The target is a bacterial protein of the thioredoxin family. The site on it consists of a short, largely hydrophobic helix and the loops around it, and the binder is a 94-residue helical minibinder.

Target sequence: MTKFVKVFGPGCLKCETLYENVKKAAEELGIETFIEKVQDIKQMALFGVFKTPGLWIDGQVVSQGEVLSVEEIKKLLSK

Starting binder: PSADERGEIVLAAVENGEEVSAQLLIRLIEEGEDADLYAAIFMKAIKFFSEDEIEKVVAKMKVAHKKFYADDYSPKDVDEYVDMVAARAKRALQ

Predicted starting complex, target first:
Amino acid sequence: MTKFVKVFGPGCLKCETLYENVKKAAEELGIETFIEKVQDIKQMALFGVFKTPGLWIDGQVVSQGEVLSVEEIKKLLSK
Amino acid sequence: PSADERGEIVLAAVENGEEVSAQLLIRLIEEGEDADLYAAIFMKAIKFFSEDEIEKVVAKMKVAHKKFYADDYSPKDVDEYVDMVAARAKRALQ
């Protein structure tokens, strides 16, 4: 099963931490994941992200304004 | 408590359906630092605002967002972003 993930934000420390947590969560689950960093603020508005960092999985913004833990992300990726 | 701390309380209140005045939100925007927080409040509270009040809040949000994202995005892109956020919030009212 392949998951498509977008991490929204300007590339600040919180955004990079979230990105790394997604990578680790996918690795721990053993699933193939394509992760895109989206730093364009206009793309954030188009996807409905108004708090950074934002997390999008397979067509849905599942979190914004939070740096989710590896375990929280594993739960979201396993849905 | 700081303006951002009061803003978190206000966000929780509007999430529970409580009305917040545009004047209170403007004051929080002017005093606070976390522009994203006030955009979140705006999205939930816009249904309580007149068109005039929306315009005033948007103008203040633009000033705050340009400061908040000064190291990340151009002023023009930030202004456009805030306009897009406001347009999205208005569409959700319908």
């Amino acid at each position: 099963m392949t998951k498509f993930v977008k991490v929204f934000g300007p590339g600040c420390l919180k955004c990079e931490t979230l990105y790394e947590n997604v990578k680790k969560a996918a690795e721990e689950l053993g699933i193939e994941t394509f992760i895109e960093k989206v730093q364009d603020i206009k793309q954030m508005a188009l996807f409905g992200v108004f708090k950074t960092p934002g997390l999008w999985i397979d067509g849905q913004v599942v979190s914004q304004g939070e740096v989710l833990s590896v375990e929280e992300i594993k739960k979201l990726l396993s849905k | 408590p700081s303006a951002d701390e009061r803003g978190e309380i206000v966000l929780a209140a509007v999430e529970n359906g409580e009305e917040v005045s545009a004047q209170l939100l403007i004051r929080l925007i002017e005093e606070g630092e976390d522009a994203d927080l006030y955009a979140a409040i705006f999205m939930k509270a816009i249904k309580f605002f007149s068109e005039d009040e929306i315009e005033k809040v948007v103008a203040k949000m633009k000033v705050a967002h340009k400061k908040f994202y000064a190291d990340d995005y151009s002023p023009k892109d930030v202004d456009e972003y805030v306009d897009m956020v406001a347009a999205r919030a208005k569409r959700a009212l319908q």

On the target, the helix contributes I41, K42, M44, A45, L46 and F47, while the loops add G9, P10, Q39 and the stretch from G48 to T52. All structures and mutation effects here come from computational prediction, not measurement. Residues belong to the binder unless marked as the target's.

## Variant 1: D72→H/V85→M

Loop residue D72 rests against target P10, while V85 in helix 5 has no consistent contact with the target. With both mutated, the prediction is enhanced binding, and this becomes the running best.

H72 stays on target P10, and M85 reaches target F50. Y69 also trades its contact with target I41 for a hydrogen bond to target T52. Methionine against an aromatic ring is a plausible gain, but neither mutation is tested alone.

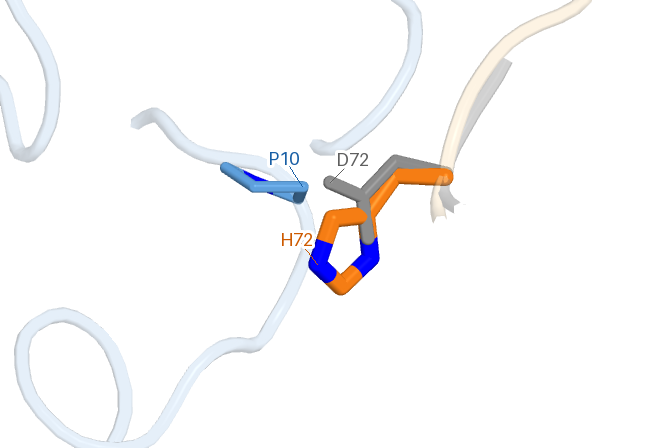
D72→H beside target P10, with the old side chain gray, the new one orange and target residues blue. These views use one predicted model apiece and draw its polar contacts as dashes; the text counts only contacts that most of the models share.

## Variant 2: A39→T

A39, in helix 3, only grazes target F50. The A39→T variant is expected to keep about the affinity of the running best, and it is not carried forward.

T39 lies against target K51 and M84 picks up target F50, but D77 loses a salt bridge to target K42 and R88 leaves target G48. The gains and losses may simply cancel.

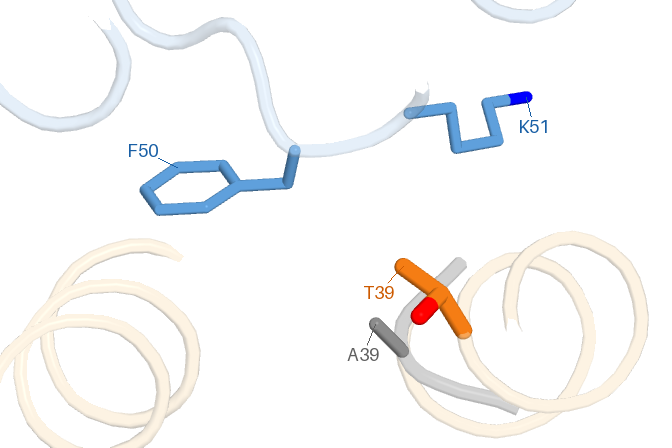
A39→T with target F50 and K51.

## Variant 3: Y81→I

Y81, in helix 5, nestles among target I41, M44, A45 and F50 and hydrogen-bonds to the backbone of target V49. Following Y81→I, the modelled complex is far less stable.

No reliable binding pose emerges. Isoleucine is hydrophobic too, but it probably cannot cover the same surface as the ring, and it has no hydroxyl to offer.

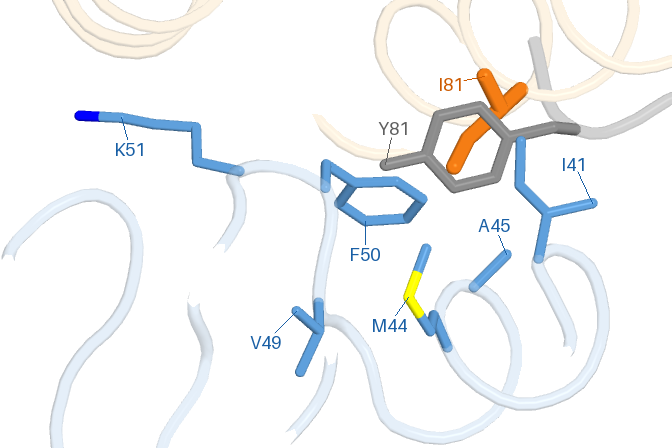
Y81→I among target I41, M44, A45, V49 and F50.

## Variant 4: Y81→L

Here leucine replaces the same tyrosine, which spans the target helix and the backbone of target V49. The binder ends up binding worse in the prediction.

The drop is smaller than with isoleucine, though the pose is too uncertain to say why. Together, the two results suggest that hydrophobicity alone is not enough here.

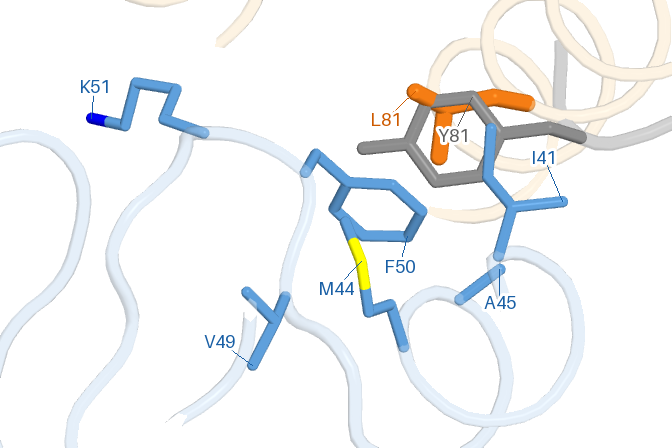
Y81→L among target I41, M44, A45, V49 and F50.

## Variant 5: Y73→I/V78→M

Loop residue Y73 contacts target P10, Q39 and I41 and hydrogen-bonds to the backbone of target Q39. V78, in helix 5, just brushes target I41. What follows from mutating both is a large predicted impairment of binding.

The binder cannot be placed with confidence. Losing the tyrosine is the likelier cause, given its contacts, but M78 may contribute.

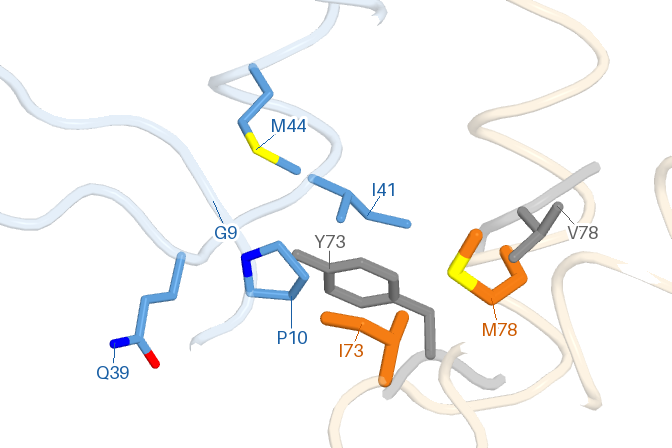
Y73→I/V78→M near target P10, Q39, I41 and M44.

## Variant 6: Y73→V

This time Y73, the partner of target P10, Q39 and I41, is mutated alone. The variant is predicted to lose affinity.

There is no dependable pose to inspect. Aromatic rings stack well on proline, and valine presumably falls short of that contact while also lacking a side-chain hydrogen-bond donor.

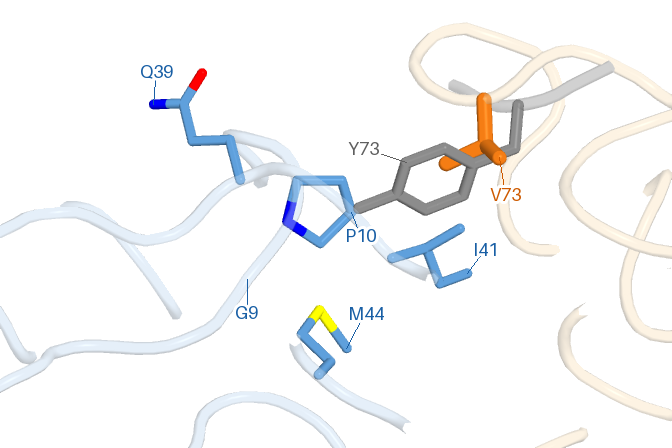
Y73→V near target P10, Q39 and I41.

## Variant 7: Y73→I/R88→T

Y73 sits by target P10, Q39 and I41, while R88 in helix 5 leans on target G48 and F50. Following the double mutation, the complex is computed to be less stable.

Its geometry is uncertain. The loss is milder than when Y73→I accompanies V78→M, but that does not show that T88 helps, since none of these mutations is isolated.

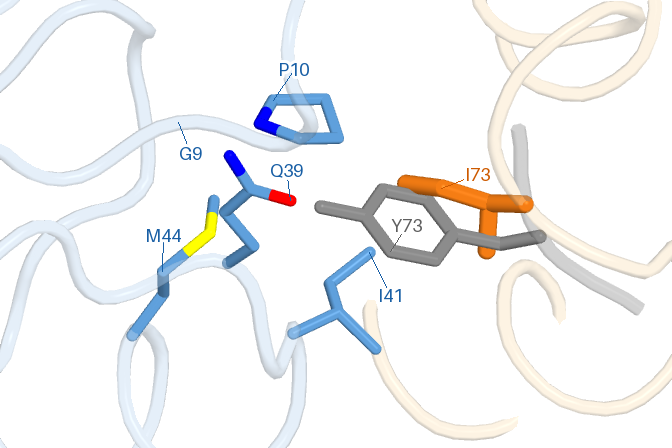
Y73→I near target P10, Q39 and I41.

## Variant 8: D36→R/Y69→I

D36, in helix 3, touches target K51 and hydrogen-bonds to the backbone of target T52. Y69, in helix 4, also hydrogen-bonds to that threonine. With both replaced, the binder ends up with much worse predicted binding.

No trustworthy pose results. Arginine would put positive charge beside target K51 and cannot accept a hydrogen bond as a carboxylate does, while isoleucine lacks the hydroxyl of Y69. Either could be responsible.

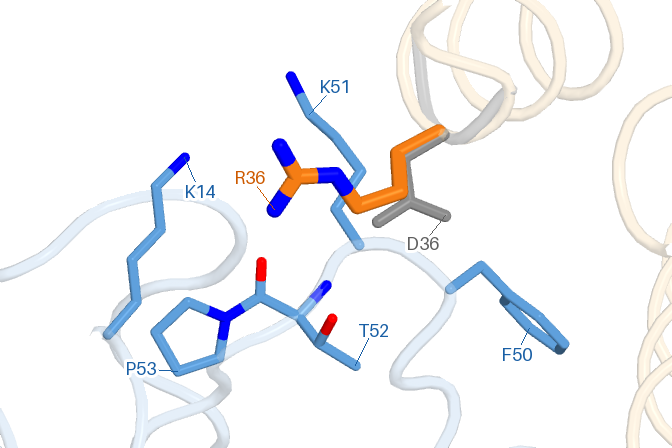
D36→R, overlaid on the earlier design's pose, with target K14, F50, K51, T52 and P53.

## Variant 9: D36→E

D36, which meets target K51 and the backbone of target T52, is lengthened by one methylene. The computed result is a large enhancement of binding, making this the running best.

E36 keeps those interactions, settles against target T52 and makes a further hydrogen bond to it. Y69 gives up its own bond to target T52 and returns to target I41. The extra reach probably lets the carboxylate engage the threonine more fully.

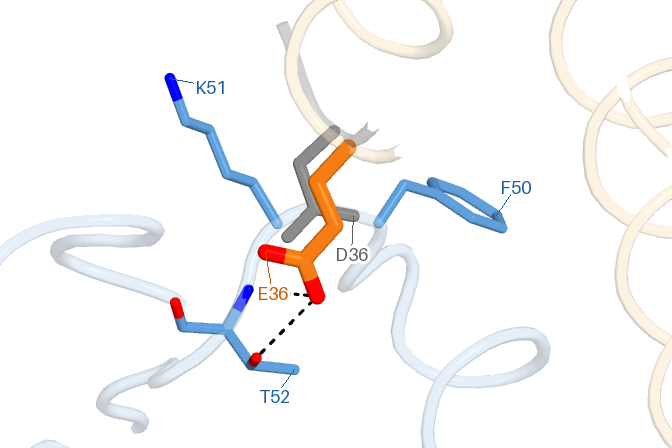
D36→E with target F50, K51 and T52.

## Variant 10: Y73→V with E36 in place

In the running best, Y73 covers target P10 and I41 and still bonds to the backbone of target Q39. The Y73→V variant is expected to lose a great deal of affinity.

Again the pose is unresolved. The improved contact at target T52 apparently cannot stand in for this tyrosine.

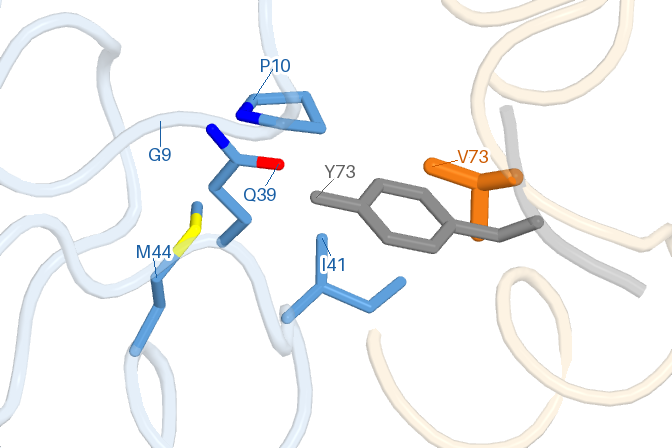
Y73→V with target G9, P10, Q39, I41 and M44.

## Variant 11: A39→E

A39 still makes only glancing contact with target F50. Following A39→E, the predicted complex is less stable.

E39 does reach target F50, and M85 adds contacts with target A45 and G48, but E36 no longer rests against target T52. The likely cost is partly burying a charge against a nonpolar ring, perhaps along with repulsion from E36 one turn away.

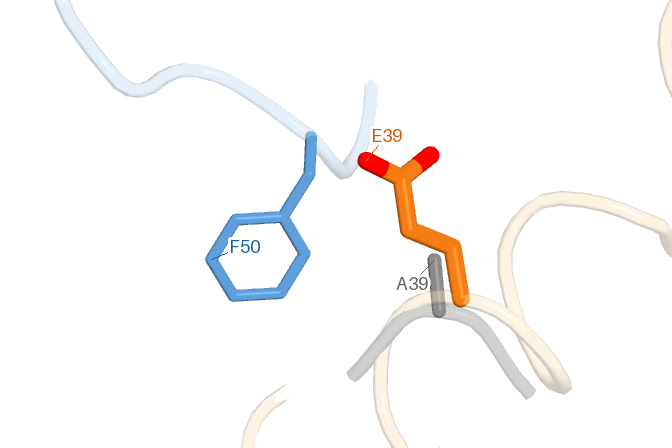
A39→E beside target F50.

## Variant 12: Y73→N/Y81→W

Y73 lies on target P10 and I41, and Y81 on target I41, M44, A45 and F50. Each also bonds to the target backbone. As for replacing both, the binder ends up binding far worse in the model.

No clear pose is found. Asparagine gives up the ring surface, and tryptophan is bulkier with its donor in a different place, but the two effects cannot be separated.

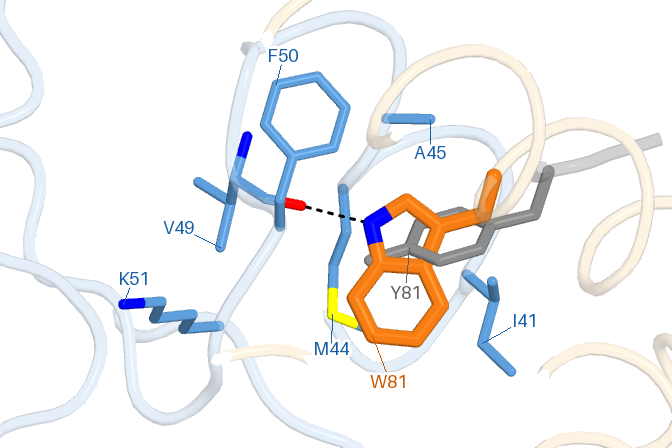
Y81→W among target I41, M44, A45, V49 and F50.

## Variant 13: A39→M

The binder is changed at A39, whose methyl group scarcely reaches target F50. What follows is a predicted enhancement of binding, and M39 joins the running best.

M39 lies against target F50, and M85 extends to target A45 and G48. Those M85 contacts also appear with glutamate, so the difference probably lies in residue 39 itself. Methionine has the length that threonine lacks, without glutamate's charge.

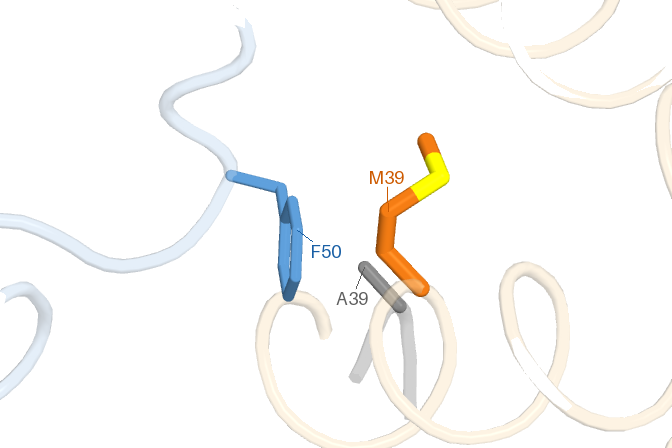
A39→M beside target F50.

## Variant 14: E36→Y/Y81→V

E36 touches target K51 and hydrogen-bonds to target T52. Y81 covers target I41, M44 and A45 and bonds to the backbone of target V49. This variant is predicted to lose affinity heavily.

The binder has no well-defined placement. Valine fits the pattern of other aliphatic residues at position 81, and removing the carboxylate may add to the damage.

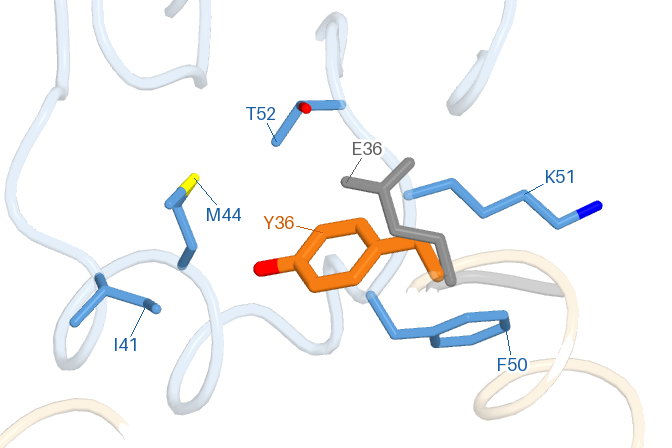
E36→Y with target I41, M44, F50, K51 and T52.

## Variant 15: M85→E

M85 rests on target A45, G48 and F50. Following M85→E, the modelled complex is much less stable.

The pose is unreliable, but the chemistry suggests a reason: glutamate would have to shed water against a patch with no charge to compensate it.

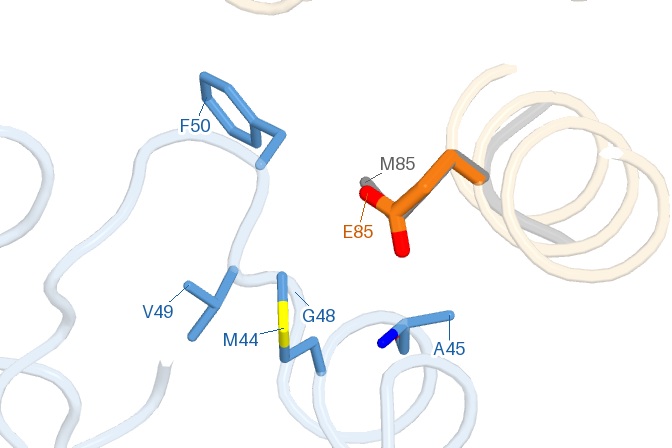
M85→E, overlaid on the earlier design's pose, with target A45, G48 and F50.

## Variant 16: E36→A/R88→Q

E36 contacts target K51 and hydrogen-bonds to target T52, while R88 touches target G48 and bonds to the backbone of target L46. With this pair mutated, the binder is expected to end up binding far worse.

A36 still touches target K51, but the bonds to target T52 are gone. Q88 bonds to the backbone of target A45 instead, and M43 loses target F50. The missing carboxylate is a likely cause, though Q88 may share the blame.

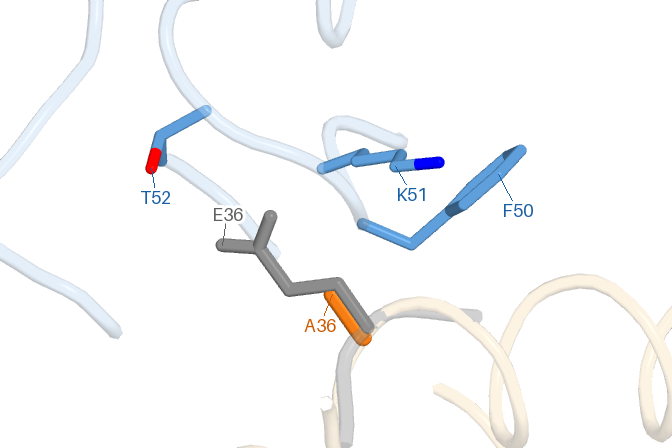
E36→A with target F50, K51 and T52.

## The overall best and what the target wants

The best design is variant 13, which carries D36→E/A39→M/D72→H/V85→M and is predicted to bind far better than the start.

Final binder: PSADERGEIVLAAVENGEEVSAQLLIRLIEEGEDAELYMAIFMKAIKFFSEDEIEKVVAKMKVAHKKFYADHYSPKDVDEYVDMMAARAKRALQ

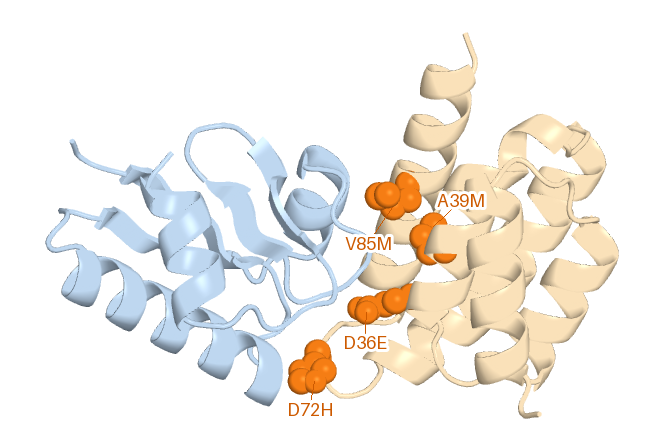
The final complex, with the target pale blue, the binder pale orange and the side chains that differ from the start as orange spheres.

The predictions favor tyrosines at binder positions 73 and 81, each combining nonpolar contact with a hydrogen bond to the target backbone. At position 36 they favor glutamate, which appears to reach target T52 better than aspartate does. Around target F50 they favor nonpolar side chains, with M39 and M85 joining A40 and M43.

The rest of the modelled interface is less directly tested. Y69 sits on target I41, H72 on target P10, and M84 on target K42, A45 and L46. E80 forms a salt bridge with target K42, and R88 bonds to the backbone of target L46.

The predictions argue against aliphatic replacements for either tyrosine and against negative charge at positions 39 and 85. Removing the carboxylate at position 36 also looks risky, although it is only tried alongside other mutations.